Mutating a minibinder against an Actinomycetes N-acetyltransferase

The target was an N-acetyltransferase from Actinomycetes: MAQYTDKNGTAVTVDHDDALTAFVVRDEHGEYAGKSEFRDRDDARIFFHTEVDDRFGGRGLGTALVRGAVEATRAEGITVVPICPMVKAFLEKNDDEFTGAWRRPSPDDLAWIRGGGGN

The starting binder was: NRPGDITDREFRLLLSYKALLQRKKREAEARGAGGRQYVRQYAEQIDLINSWIRQYNRQQRRAAAQ

Predicted structure:
């Protein structure tokens, strides 16, 4: 569990939620604000869907969520594979910080996710 | 198929995902300023998929010439 901040400096949390197979961002009151869903494949964590509830728009919670998910995944020694657009954009913008922690998705990664992702 | 080639199954899934992203992009466009960040992100992913579609098409032309 790690605390992050929104654009205004307000503390938010990003946690791995096993039931959702996702990282979840919650506001300062513990209220659900968004998620980034993934499936693990060998040495890779493939992020395929990221959303922030419209009620929380404009606070930078998408960036906090993605940073939290990426940092936690790196700490586990798992390679990030960003299929979803928000995670991909974040890693491309911050590549110098996360060198070696991620790789670009391939058609095989997408096919695996669309085919059920390990199920 | 050769190693590294895009399979017919993968190609069909690329088309399906592109259609989904196109729909999400239209939805984000309808949100105006609140969706602008997502519009750019979806457009970038669509461009990536298009590059894989072009790769598949090149593979098919190569196979037809043999």
């Amino acid at each position: 569990m790690a605390q992050y901040t929104d654009k205004n400096g307000t503390a938010v949390t990003v946690d791995h939620d096993d039931a959702l197979t996702a990282f979840v961002v919650r506001d300062e009151h513990g209220e659900y604000a968004g998620k980034s869903e993934f499936r693990d494949r060998d040495d890779a964590r493939i992020f395929f869907h990221t959303e922030v509830d419209d009620r929380f728009g404009g606070r930078g919670l998408g960036t906090a969520l993605v940073r939290g998910a990426v940092e936690a995944t790196r700490a586990e020694g798992i390679t990030v594979v960003p299929i979803c657009p928000m995670v991909k954009a974040f890693l491309e913008k911050n590549d110098d910080e996360f060198t070696g922690a991620w790789r670009r998705p391939s058609p095989d990664d997408l096919a695996w996710i669309r085919g059920g992702g390990g199920n | 198929n050769r190693p590294g080639d895009i399979t017919d199954r993968e190609f069909r899934l690329l088309l399906s995902y592109k259609a989904l992203l196109q729909r999400k992009k239209r939805e984000a466009e309808a949100r105006g300023a609140g969706g602008r960040q997502y519009v750019r992100q979806y457009a970038e992913q669509i461009d990536l998929i298009n590059s894989w579609i072009r790769q598949y098409n090149r593979q098919q032309r190569r196979a037809a010439a043999q």

All structures here were modeled, so every effect on binding is a prediction, not a measurement.

The binder mutations Tyr38Arg + Glu44His + Leu48Phe scored below the starting design, the first baseline. Tyr38 had rested against target Met86, Glu44 had sat near the like-charged target Glu92, and Leu48 had grazed target Lys88 and Pro105. The variant could not be placed reliably, leaving its contacts unknown.

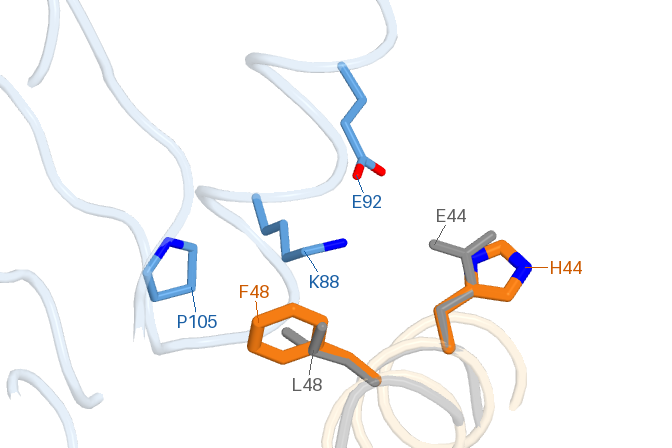
Leu48Phe and Glu44His, overlaid on the earlier pose near target Lys88, Glu92 and Pro105, with old side chains gray, new ones orange and target residues blue. These views use one predicted model apiece and draw its polar contacts as dashes; only those that persist from model to model count as bonds in the text.

Arg9Phe + Tyr17Phe + Gln45Ser was inferior by the score. Arg9 and Gln45 had made only glancing contacts, whereas Tyr17 had lain against target Ile83, Leu110 and Arg114. With no trustworthy pose, the cause stayed open.

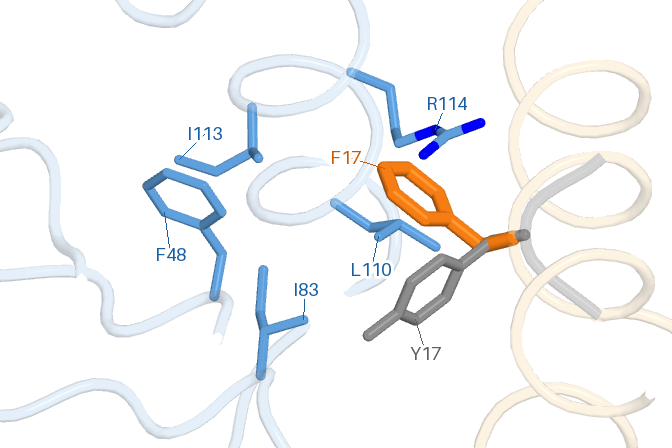
Tyr17Phe, overlaid on the earlier pose near target Ile83, Leu110 and Arg114.

Leu13Tyr + Arg31Glu + Leu48Tyr was predicted to destabilize the complex, and its placement was also uncertain. Leu13 had contacted target Ala111 and Arg114, where a ring may have fitted poorly. Arg31 had formed a salt bridge with target Asp54, which glutamate would tend to repel.

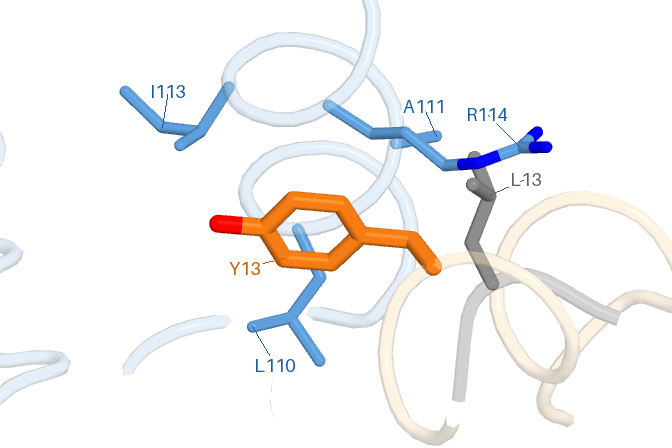
Leu13Tyr near target Ala111 and Arg114.

Glu10Gln + Gln41Met + Trp52Tyr scored far above the baseline and replaced it. Glu10 had sat near the negative target Asp108; neutral Gln10 hydrogen-bonded to it, plausibly relieving repulsion. Met41 gave up a hydrogen bond to the target Met86 backbone and packed against target His49 and Pro85. Tyr52 kept tryptophan's contacts with target Ser106 and Pro107, reached Leu110 and hydrogen-bonded to the Pro105 backbone. Any of these could have contributed.

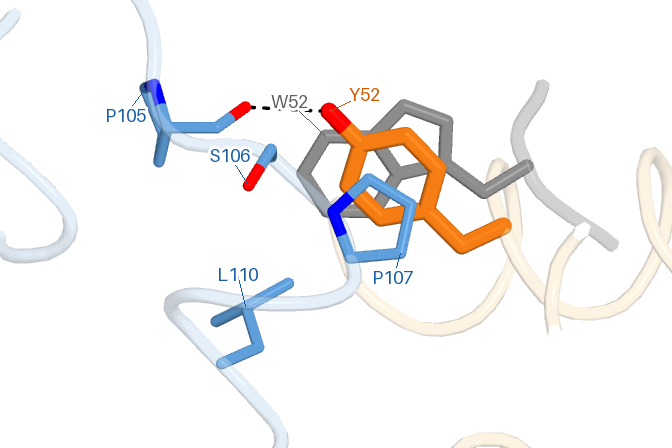
Trp52Tyr beside target Pro105, Ser106, Pro107 and Leu110.

Glu44Met + Gln45Tyr + Leu48Ile fell far below the new baseline, with no dependable pose. Glu44 and Gln45 had both touched target Pro85, Gln45 had hydrogen-bonded to the target Phe48 backbone, and binder Leu48 had met target Leu110. A bulky ring or a beta-branched side chain may have disturbed this fit.

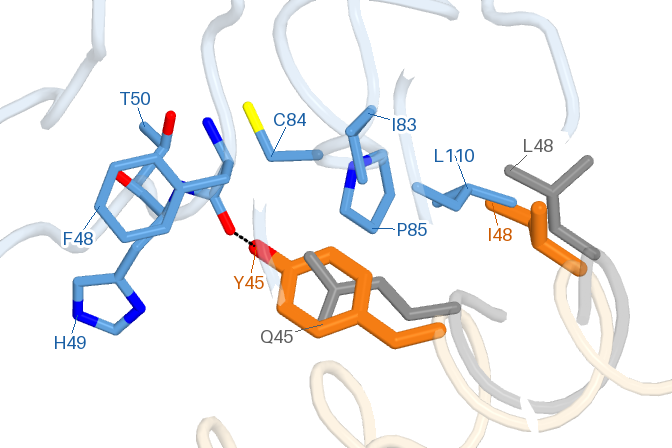
Gln45Tyr and Leu48Ile near target Phe48, Pro85 and Leu110.

Tyr38Trp + Met41Leu + Glu44Met was inferior by the score. Trp38 lay along target Thr50, Glu51 and Val52 but lacked tyrosine's hydrogen bond to the Val52 backbone, a possible cost. Leu41 traded target His49 for Met86, while both it and Met44 still touched Pro85.

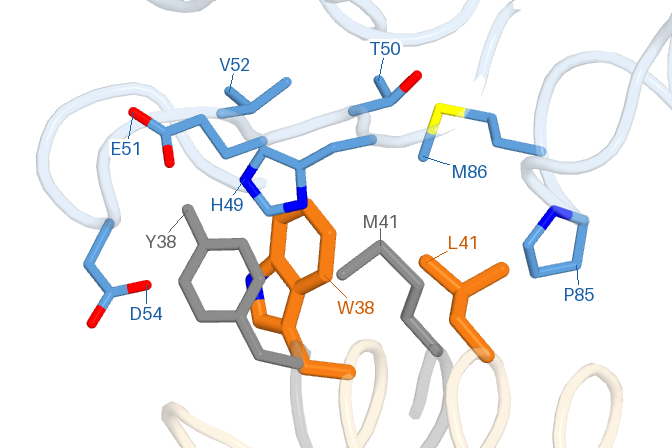
Tyr38Trp and Met41Leu near target Glu51, Val52, Pro85 and Met86.

Arg23Gln + Gln37Met + Gln45Met was predicted to stabilize the complex greatly and became the baseline. Position 23 had no stable contact before or after. Gln37 had only brushed the target, whereas Met37 settled against target Met86. Met45 lost the bond to the target Phe48 backbone but stayed on Pro85. Flexible, nonpolar methionines probably suited this hydrophobic patch. Elsewhere, binder Arg31 regained its salt bridge with target Asp54, and binder Ile49 met target Leu110.

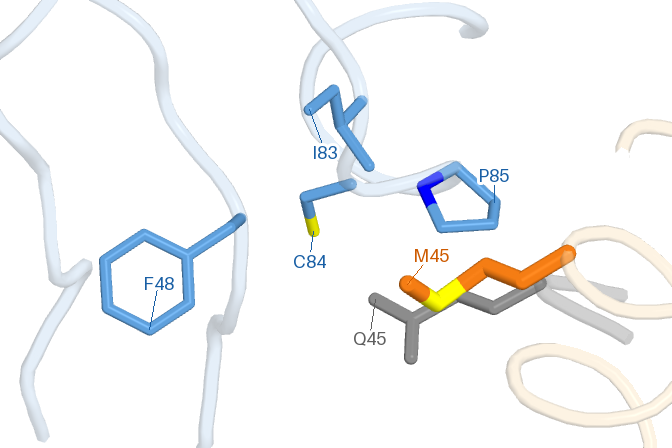
Gln45Met beside target Phe48, Ile83 and Pro85.

Ser16Tyr + Met41Tyr + Tyr52Met scored far below this baseline and could not be positioned with confidence. Ser16 had hydrogen-bonded to target Arg114, Met41 had covered target Pro85, and Tyr52 had bonded to the target Pro105 backbone, so three separate contacts were at risk.

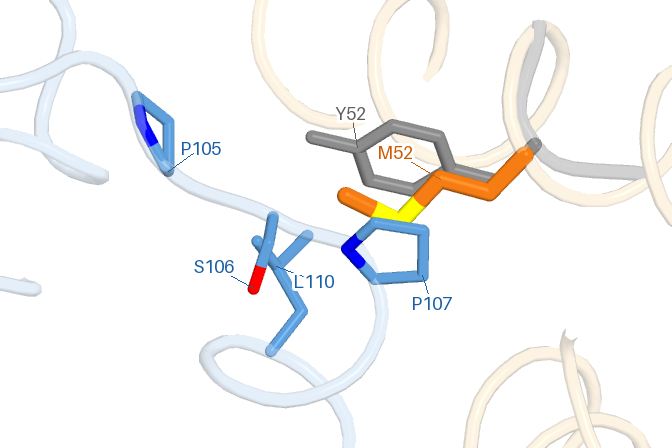
Tyr52Met, overlaid on the earlier pose near target Pro105, Pro107 and Leu110.

Met41Phe + Glu44Pro + Tyr52Phe was predicted to destabilize the complex. Phe41 spread over target His49, Cys84 and Pro85, and Phe52 kept most of its packing without the hydrogen bond. Pro44 lost glutamate's salt bridge to target Lys88. Proline also disrupts helices, which might explain why binder Met37 and Tyr38 lost packing nearby.

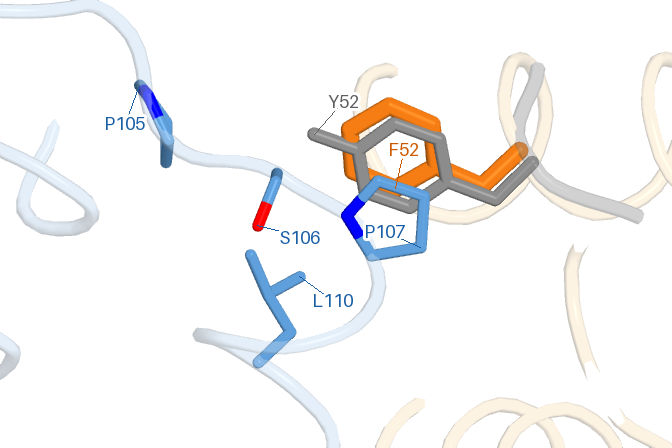
Tyr52Phe beside target Pro105, Ser106, Pro107 and Leu110.

Lys18Arg + Leu20Ala + Tyr52Phe scored about level with the baseline, which was retained. Position 18 made no lasting contact, and Ala20 scarcely reached target Arg114, which leucine had packed against. Phe52 again lost the target Pro105 bond but stayed on Ser106, Pro107 and Leu110. Unless effects canceled, neither that bond nor the bulk of Leu20 was essential.

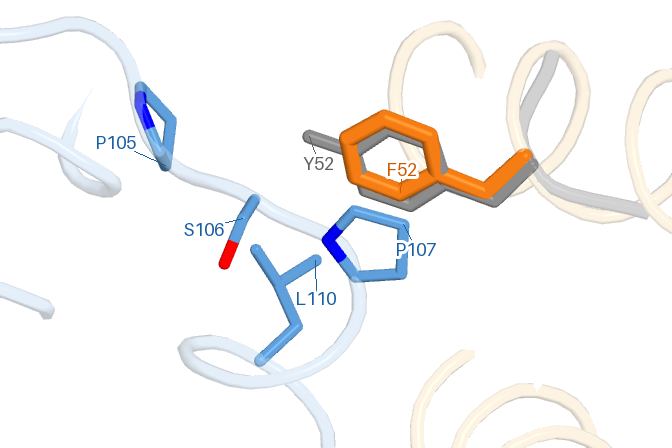
Tyr52Phe near target Pro105, Pro107 and Leu110.

Tyr17Phe + Leu20Gln + Glu44Gln came in below the baseline. Phe17 preserved tyrosine's contacts with target Leu110, Ile113 and Arg114, and Gln20 added a hydrogen bond to Arg114. Uncharged Gln44 stayed on target Pro85 but lost the Lys88 salt bridge, the most visible candidate for the decline.

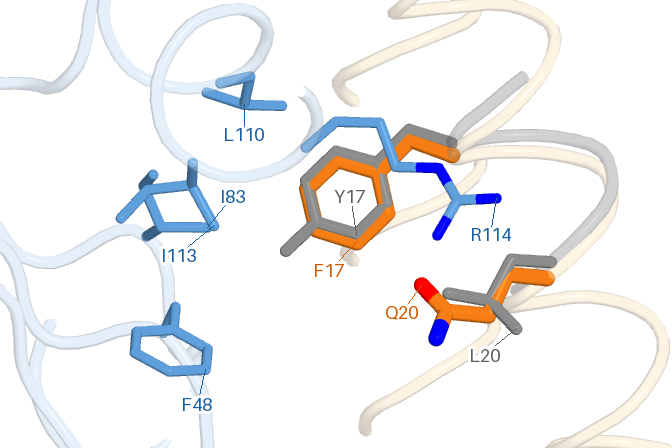
Tyr17Phe and Leu20Gln near target Leu110, Ile113 and Arg114.

By the score, Leu13Asp + Leu20Ala + Gln22Arg was inferior. Asp13 still touched target Ala111 and Arg114 but lost Gly115 and formed no salt bridge. Ala20 again receded from Arg114, and position 22 had no persistent contact. Since Leu20Ala had been tolerated earlier, the unpaired charge at 13 was the likelier cause.

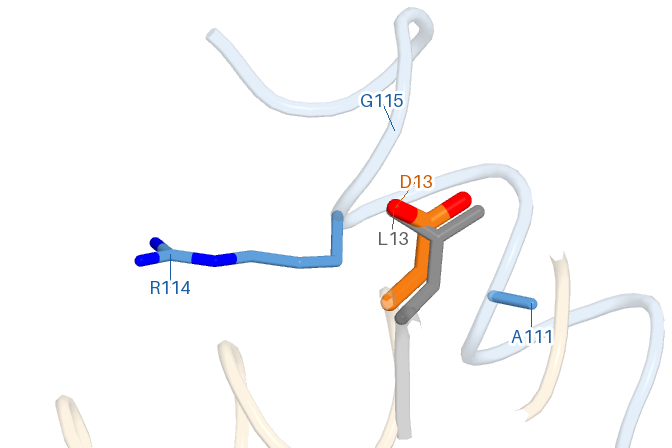
Leu13Asp beside target Ala111, Arg114 and Gly115.

Leu20Trp + Glu44Ile + Tyr52Val was predicted to destabilize the complex severely. Trp20 stayed on target Arg114, and Ile44 lost the salt bridge to target Lys88. The small valine at binder position 52 reached only target Pro107, suggesting that a ring was needed to span this surface.

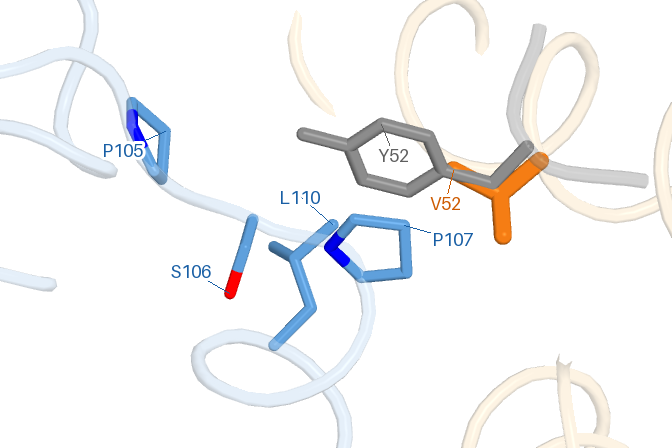
Tyr52Val near target Pro105, Ser106, Pro107 and Leu110.

Tyr17Glu + Met41Phe + Ile49Leu scored far below the baseline, and the binder shifted. Glu17 formed a salt bridge with target Arg114 but abandoned Leu110 and Ile113. Phe41 reached target Ile83, Cys84 and Lys88 besides Pro85, while Leu49 only skimmed Leu110. Binder Leu13 and Ser16 also lost Arg114. The new charge pair apparently could not offset these losses.

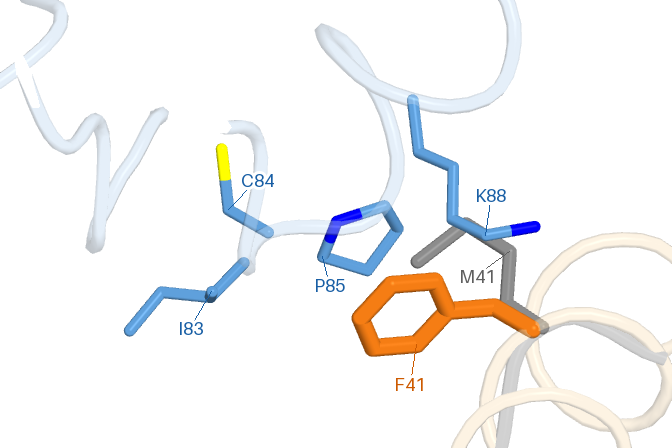
Met41Phe near target Ile83, Cys84, Pro85 and Lys88, with the old binder overlaid on the new pose.

Tyr38Phe + Tyr52Arg + Gln55Ile was far inferior by the score and yielded no reliable pose. Both tyrosines had hydrogen-bonded to the target backbone, while Gln55 had merely grazed target Pro107. Phe38 lacked the hydroxyl, and Arg52 put a charge where a ring had met nonpolar residues; either might have hurt.

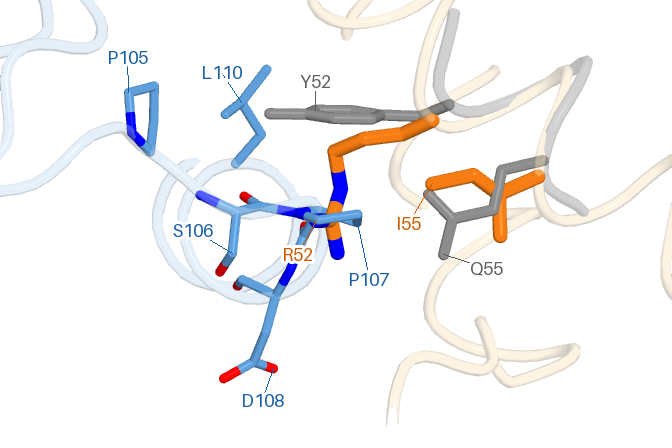
Tyr52Arg and Gln55Ile, overlaid on the earlier pose near target Pro105, Pro107 and Leu110.

Gln10Ile + Arg36Ala + Tyr52Phe landed far below the baseline. The binder adopted a different pose, in which none of these positions held a consistent contact. Phe52 had been tolerated before and Arg36 had lacked a stable partner, so suspicion fell on Ile10, whose side chain could not hydrogen-bond to target Asp108.

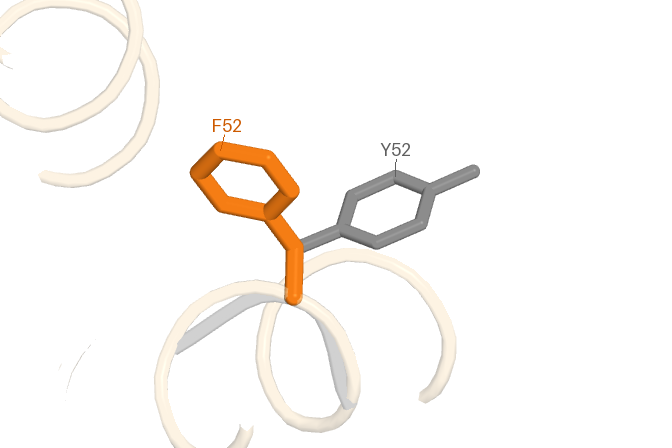
Tyr52Phe, with the old binder overlaid on the new pose and no target residue close enough to draw.

Ile6Phe + Leu20Ala + Met45Ile was predicted to destabilize the complex substantially. Phe6 stayed on target Pro107, and Ile45 added target Ile83 to Pro85, while binder positions 16 and 20 lost packing against target Arg114. These modest changes did not explain so large a drop.

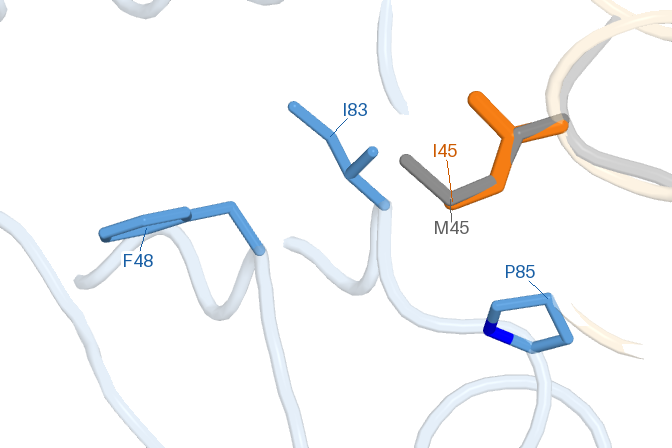
Met45Ile beside target Phe48, Ile83 and Pro85.

Gln10Lys + Leu14Ile + Met45Phe scored far below the baseline. Lys10 formed a salt bridge with target Asp108, Ile14 moved from target Leu110 to Pro107, and Phe45 reached target Ile83, Lys88 and Pro105 besides Pro85. However, binder Tyr17 lost target Ile113, Leu20 lost Arg114, and Arg31 lost Asp54. The larger ring may have gained contacts by displacing others.

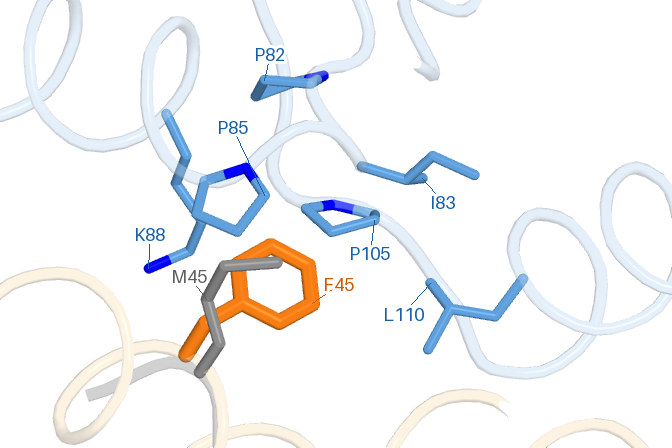
Met45Phe near target Ile83, Pro85, Lys88 and Pro105, with the old binder overlaid on the new pose.

The best design combined Glu10Gln + Gln41Met + Trp52Tyr with Arg23Gln + Gln37Met + Gln45Met. It scored far above the start, with a confidently modeled interface: NRPGDITDRQFRLLLSYKALLQQKKREAEARGAGGRMYVRMYAEMIDLINSYIRQYNRQQRRAAAQ

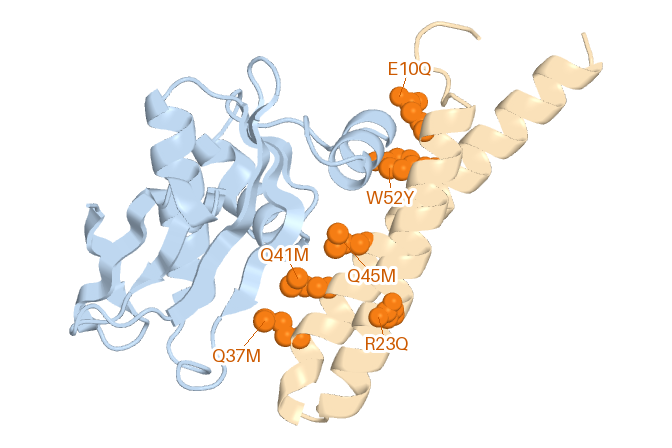
The final complex, with the target pale blue, the binder pale orange and side chains that differ from the start as orange spheres.

Because mutations came in groups, each preference remained an inference. The predictions favored flexible methionines at binder positions 37, 41 and 45 over target Pro85 and Met86. Around target Pro107, Leu110 and Ala111, they favored nonpolar residues at binder positions 6, 13, 14, 48 and 49, with tyrosine at 17 and tyrosine, or possibly phenylalanine, at 52. The favored polar pairs, binder first, were Gln10 with Asp108, Ser16 with Arg114, Arg31 with Asp54, Glu44 with Lys88, and Tyr38 with the Val52 backbone. Binder position 20 appeared more forgiving.

The predictions argued against rings or beta-branching at binder position 45, rings at 41, acids at 10, 13 or 17, nonaromatic residues at 52, and any of the tested replacements for Glu44.